# Mutating a minibinder against an Austropuccinia psidii protein

The target was a reverse transcriptase RNase H-like domain-containing protein from Austropuccinia psidii MF-1.

Target sequence: MRDAYERIRHELTNAPVLTFPDFELPFKLYIDVSCSQGLGGALHQRQIVDGEPREGVICYISRQLKDSEARSGATQTEFLFLVWALEKLHYCLEGAVFEVYTDCTSLKSLLNMKTTNRHMLRWQMVIQEYRGNMTCRWP

Starting binder: MRRRRRRARRSAQFFKLAEKLLKLMKKNGYSEEDQLALAEALLSAFKLASSSPNPSLLVHINEVDDRTEIIVILRDPNNERVFRFVTN

Predicted structure:
Amino acid sequence: MRDAYERIRHELTNAPVLTFPDFELPFKLYIDVSCSQGLGGALHQRQIVDGEPREGVICYISRQLKDSEARSGATQTEFLFLVWALEKLHYCLEGAVFEVYTDCTSLKSLLNMKTTNRHMLRWQMVIQEYRGNMTCRWP
Amino acid sequence: MRRRRRRARRSAQFFKLAEKLLKLMKKNGYSEEDQLALAEALLSAFKLASSSPNPSLLVHINEVDDRTEIIVILRDPNNERVFRFVTN
Repeated sequence: MRDAYERIRHELTNAPVLTFPDFELPFKLYIDVSCSQGLGGALHQRQIVDGEPREGVICYISRQLKDSEARSGATQTEFLFLVWALEKLHYCLEGAVFEVYTDCTSLKSLLNMKTTNRHMLRWQMVIQEYRGNMTCRWP
Repeated sequence: MRRRRRRARRSAQFFKLAEKLLKLMKKNGYSEEDQLALAEALLSAFKLASSSPNPSLLVHINEVDDRTEIIVILRDPNNERVFRFVTN
């Protein structure tokens, strides 16, 4: 809890120059689920600053894994976090074009997987809402 | 004249961000006092953006123990102001 918060705050301190969002330009969403205690993400945007291209951070997101979520497989946890990130960043991402950078190579197959799990079905529906404007970047 | 158009675009994007952040706070049930505090912070940032070449604003949305924390950091080259808002 506090460890996850402190780690994200540390990353904020070391991040590139802060940038105001330009809602007419694409965003980049980076998802990282490598933390044992938490989930982290960063929303970036590439802008022209003083005549030079520069990528900067707009927003950081983070959350604690619940015990039930930690017992899920890593792929399901990344799927859950992507859904959570889209919901929390809706204020920036609604109507915007953006790329998602994630280590989860199974995300496409999870979106197409037939399941009776109500959580998975809801997660598929949330992500489907953004698919017209979202491009996933796989490792 | 060229700088005036750039500042007008920056101002328009800044107001758009402010509107979106206040809607986010309202949707998440933040108190009226917190919404007013954010509005005042954003007005300060707008004034700074009008007089500074490279103002910046960073938002951090964190969830711990089912509570949402929003941290807003306003920066110019020499100063940093931090505002922290937490839901129940």

All structures and changes in binding were predicted by computation, and none was checked by measurement.

1. The first mutation was K to F at position 16, where the binder's first helix lay against target F23. The mutant was predicted to perform worse than the incumbent, here the starting design, and was discarded. The new ring also touched F23, so the contacts did not explain the decline.

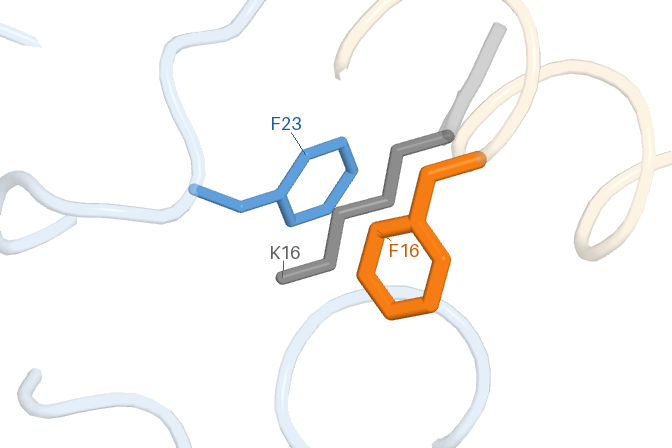
K to F at position 16 beside target F23, with the old side chain gray, the new one orange and target residues blue. Dashes in these pictures mark polar contacts in a single prediction; a bond that most other predictions lack is treated as absent in the text.

2. This mutant combined L to V at position 21, which touched target Y91, with D to S at position 65, which grazed target Q64. Carrying both, the binder was predicted to bind worse than the incumbent. V21 still reached Y91, S65 had no stable partner, and the binder moved on the target. The shorter valine may have fitted less snugly, though either mutation could have been responsible.

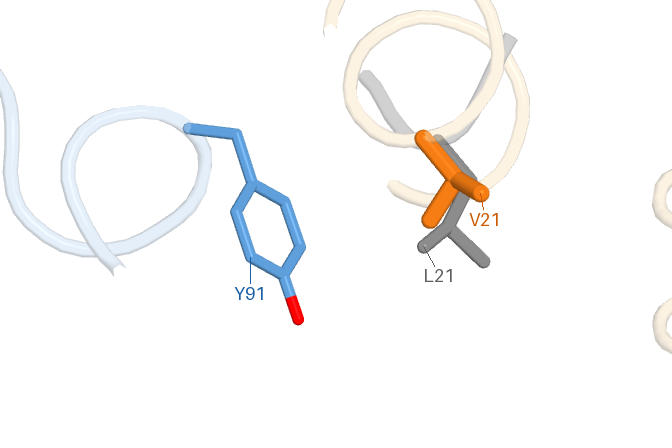
L to V at position 21, with target Y91.

3. N to D at position 54 altered a loop residue that only brushed target V49. The computed verdict was a probable wash, and the incumbent stayed. D54 formed a salt bridge with target R54, but exposed charges often gain little by pairing because water already solvates them well.

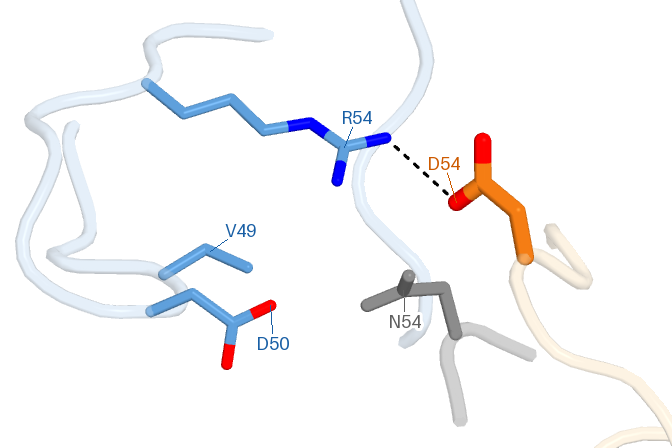
N to D at position 54, with target V49, D50 and R54.

4. Next came K to R at position 20. The lysine touched target F23 and Y91, hydrogen-bonded to the Y91 backbone and formed a salt bridge with E94. The mutant was predicted to outperform the incumbent and replaced it. Arginine kept the F23 and Y91 contacts and bonded to the backbones of both Y91 and E94, while binder L17 gained contact with target F20 and Y91. Its broad guanidinium group probably anchored the helix better, despite the lost salt bridge.

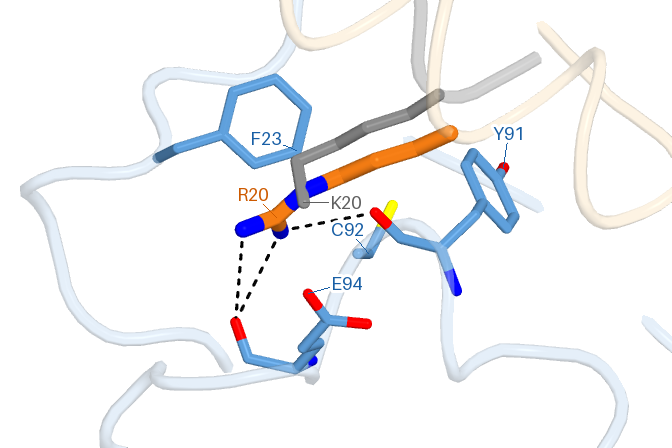
K to R at position 20, with target F23, Y91, C92 and E94.

5. E to Q at position 63 neutralized a strand residue that formed salt bridges with target R63 and K88 and also bonded to W84 and the target backbone. With glutamine, the binder was expected to bind like the incumbent, which was retained. The salt bridges disappeared while the residue's hydrogen bonds survived, suggesting that its charge was dispensable.

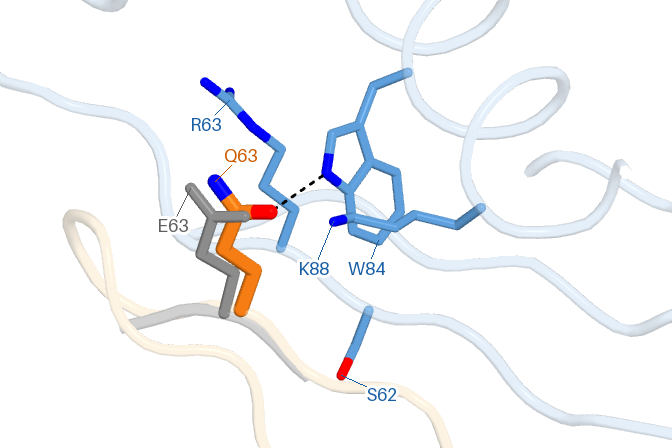
E to Q at position 63, with the old binder laid onto the new pose and target S62, R63, W84 and K88 drawn.

6. L to F at position 24, which touched target Y91, came with P to A at position 55, which skimmed target L18 and T19. The prediction was a probable improvement, and this mutant became the incumbent. F24 rested against target K88, A55 made a backbone hydrogen bond to T19, and binder I61 gained contact with Y91. Replacing proline frees a backbone NH, a plausible benefit, but neither mutation was tested alone.

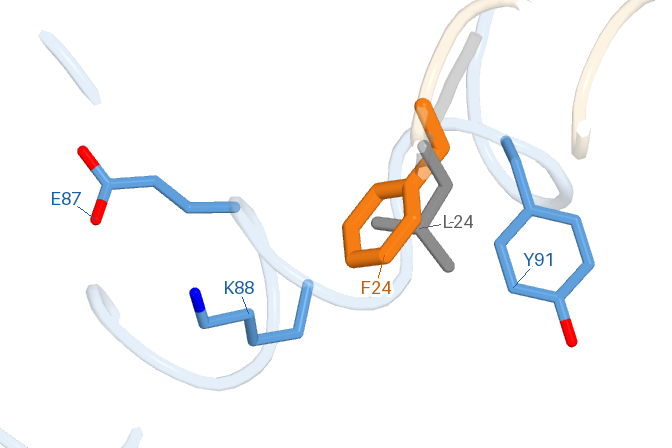
L to F at position 24, with target E87, K88 and Y91.

7. L to N at position 17 changed a helix residue nestled among target F20, P21, F23 and Y91. The mutant was predicted to perform worse than the incumbent. Asparagine reached only P21 and F23, and binder I61 lost Y91. A polar amide probably suited this hydrophobic patch poorly.

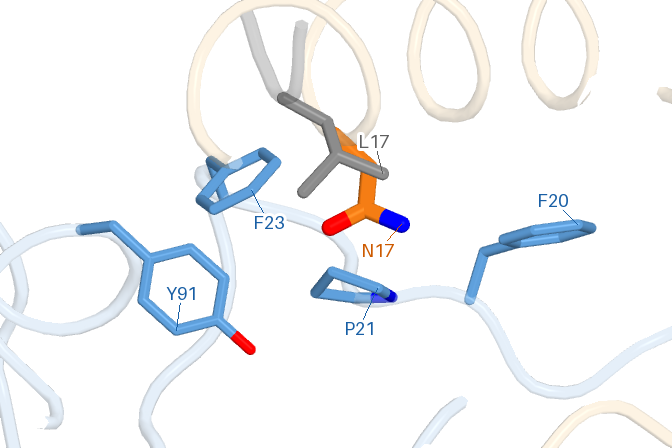
L to N at position 17, with target F20, P21, F23 and Y91.

8. This mutant paired Q to R at position 13 with I to Y at position 61. Q13 hydrogen-bonded to target D22 and the F23 backbone, while I61 paired with the target strand and touched C59, K88 and Y91. Predicted binding fell far below the incumbent's. R13 formed a salt bridge with D22 but lost the F23 bond, and Y61 exchanged C59 and K88 for target I61 and L89. Crowding by tyrosine or the lost bond could have been to blame.

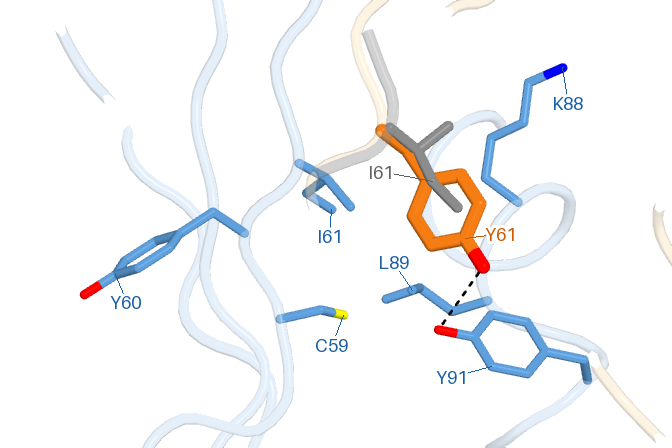
I to Y at position 61, with target C59, Y60, I61, K88, L89 and Y91.

9. R to H at position 9 accompanied F to M at position 24. The arginine formed salt bridges with target D22 and E24, and the phenylalanine touched K88. The calculation indicated a probable wash, so neither was kept. H9 hydrogen-bonded to D22 and touched E24, while M24 merely grazed Y91. Unless the effects canceled, neither the charge nor the ring was essential.

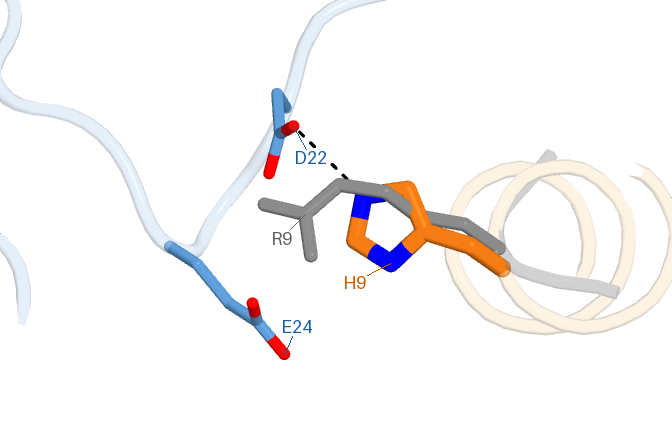
R to H at position 9, with target D22 and E24.

10. R to N at position 75 and E to H at position 80 changed residues that respectively bonded to the target's L12 backbone and formed a salt bridge with its R9. The mutant was predicted to perform on par with the incumbent, which stayed. Neither replacement kept a lasting contact, suggesting that these interactions were peripheral.

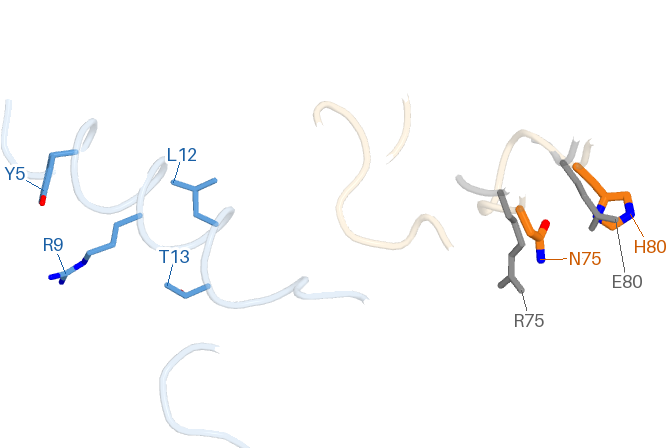
R to N at position 75 and E to H at position 80, with target Y5, R9, L12 and T13.

11. N to E at position 28 was combined with H to E at position 60. N28 scarcely reached target K88, whereas H60 touched target I8, Y60 and I61 and hydrogen-bonded to S62. Carrying both, the binder was predicted to bind better and became the incumbent. E28 formed a salt bridge with K88, E60 kept only Y60, and binder V59 gained a backbone bond to target I58. The charge pair or closer strand pairing may have helped, but the credit could not be divided.

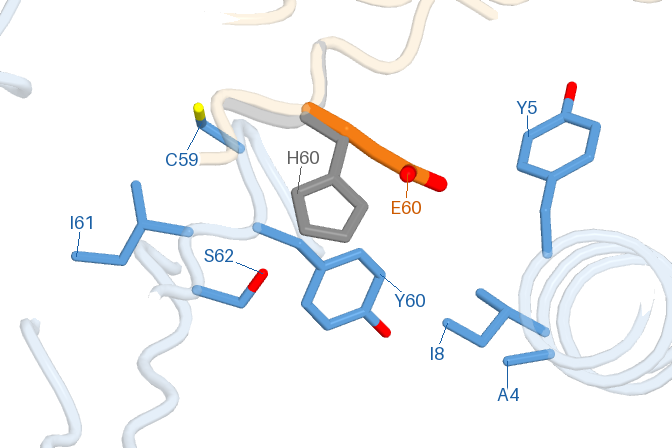
H to E at position 60, with target A4, Y5, I8, C59, Y60, I61 and S62.

12. R to D at position 20 came with N to G at position 62. R20 touched target F23 and Y91 and bonded to the Y91 and E94 backbones, while N62 bonded to target S62. The computed result was a large impairment. D20 retained only a contact with Y91, and G62 hardly met S62. Aspartate cannot donate arginine's hydrogen bonds and might repel E94, while glycine tends to loosen strands, so both may have hurt.

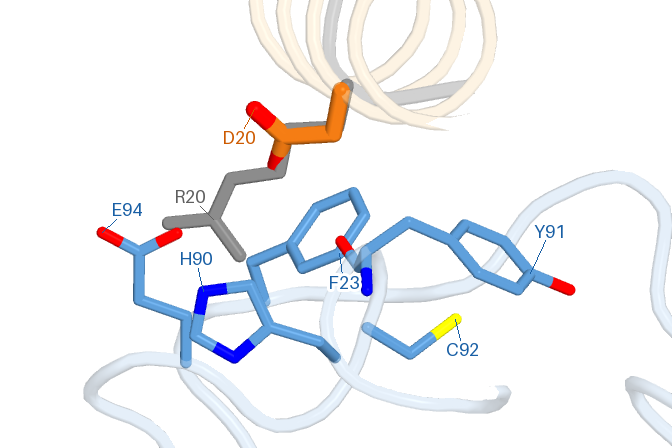
R to D at position 20, with target F23, H90, Y91, C92 and E94.

13. L to F at position 21 and L to Q at position 57 replaced leucines touching target Y91 and F20, respectively. The mutant was predicted to perform far worse than the incumbent. It could not be placed reliably on the target, so no new contacts could be read. Added bulk at 21 or polarity at 57 may have disrupted the hydrophobic face.

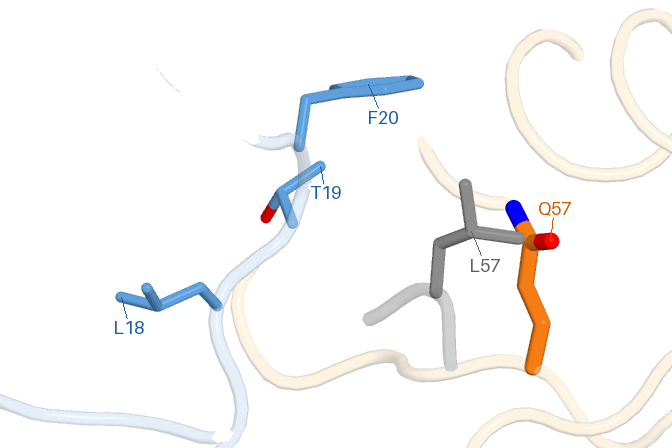
L to Q at position 57, with the mutant laid onto the earlier design's pose and target L18, T19 and F20 drawn.

14. R to H at position 9 returned alone, where the incumbent's arginine formed a salt bridge with target D22 and touched E24. The binder was expected to bind like the incumbent, so arginine stayed. Histidine again hydrogen-bonded to D22, although binder Q13 lost its bond there. As in mutant 9, a polar contact seemed sufficient.

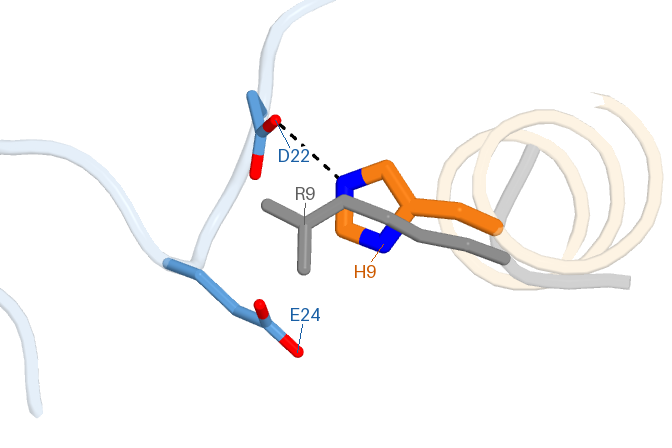
R to H at position 9, with target D22 and E24.

15. F to R at position 14 was paired with L to Q at position 57, both at residues touching target F20. The prediction was a probable impairment. R14 found no steady partner, Q57 touched L18 and F20, and the binder shifted, losing the backbone bond from its V59 to target I58. F20 probably preferred nonpolar neighbors. That Q57 allowed a bound model here hinted that F21 had contributed to the collapse of mutant 13.

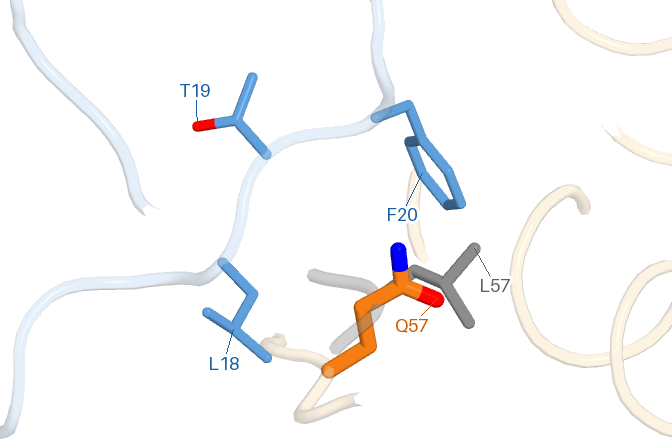
L to Q at position 57, with target L18, T19 and F20.

16. Q to L at position 13 came with L to F at position 58. Q13 bonded to target D22 and the F23 backbone, and L58 lay against target V57 and Y60. The mutant was predicted to perform worse than the incumbent. L13 touched D22 without hydrogen bonding, and F58 traded leucine's partners for target L12. Either the missing polar bonds or the redirected side chain could explain the loss.

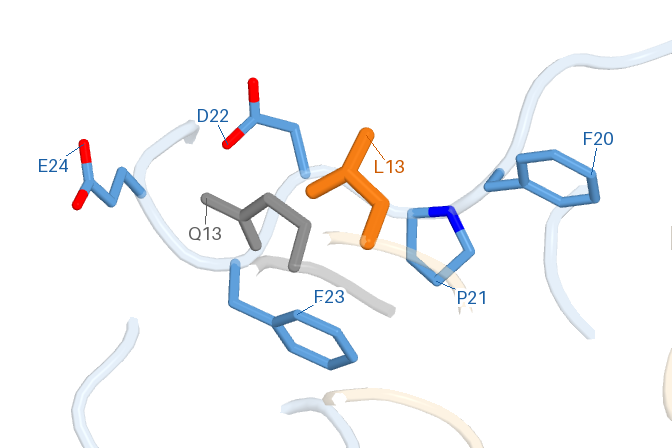
Q to L at position 13, with target F20, P21, D22, F23 and E24.

17. V to Y at position 59 accompanied E to P at position 60. V59 made backbone bonds with target I58 and Y60 and touched C59, while E60 touched Y60. Carrying both, the binder was predicted to bind far worse than the incumbent. Y59 touched target I58, C59 and Y91, and P60 touched I8 and Y60, but the backbone bonds at 59 vanished. Proline distorts strands and tyrosine needs room, so either could have broken the pairing.

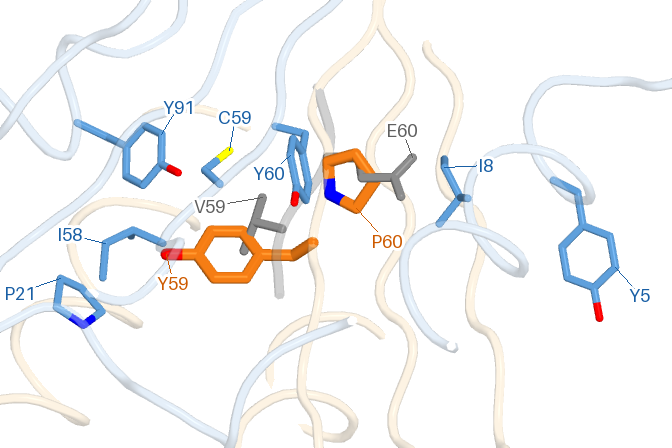
V to Y at position 59 and E to P at position 60, with target Y5, I8, P21, I58, C59, Y60 and Y91.

The best design was mutant 11, predicted to bind far better than the start, with a confidently modelled interface. It carried K to R at position 20, L to F at 24, N to E at 28, P to A at 55 and H to E at 60.

Final binder: MRRRRRRARRSAQFFKLAERLLKFMKKEGYSEEDQLALAEALLSAFKLASSSPNASLLVEINEVDDRTEIIVILRDPNNERVFRFVTN

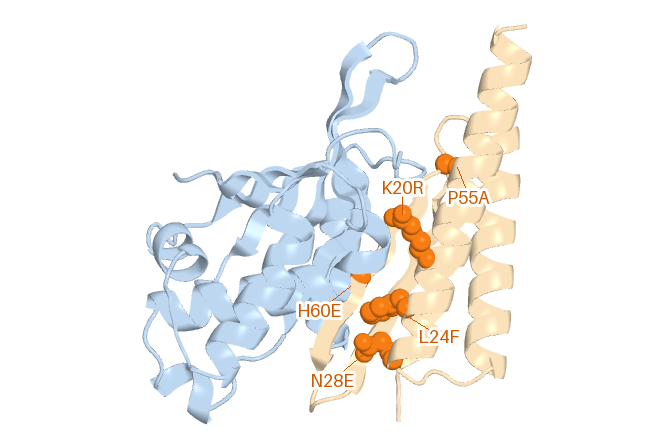
The final complex, with the target pale blue, the binder pale orange and side chains that differ from the start shown as orange spheres.

The predictions favored a binder that covered the target's hydrophobic patch while pairing with its strand. Binder F14, L17, L21 and L57 supplied nonpolar cover across target F20, P21, F23 and Y91, with the clearest evidence for leucine at 17. Arginine at 20 bonded to the target backbone and was the only improvement isolated to a single mutation. Lysine at 16 was preferred to phenylalanine, and designs retaining glutamine at 13, beside target D22 and F23, fared better.

Binder V59, I61 and E63 held the strand pairing, with compact aliphatic side chains favored at 58, 59 and 61. A55 near target T19, E28 opposite target K88, F24 and E60 all arrived in favorable pairs, though F24 seemed replaceable. Salt bridges at binder positions 9, 54, 63 and 80 appeared to matter little. The predictions argued against polar residues on the hydrophobic patch and, less certainly because the mutations came in pairs, against aspartate at 20, resizing L21, and aromatic bulk, proline or glycine in the pairing strand.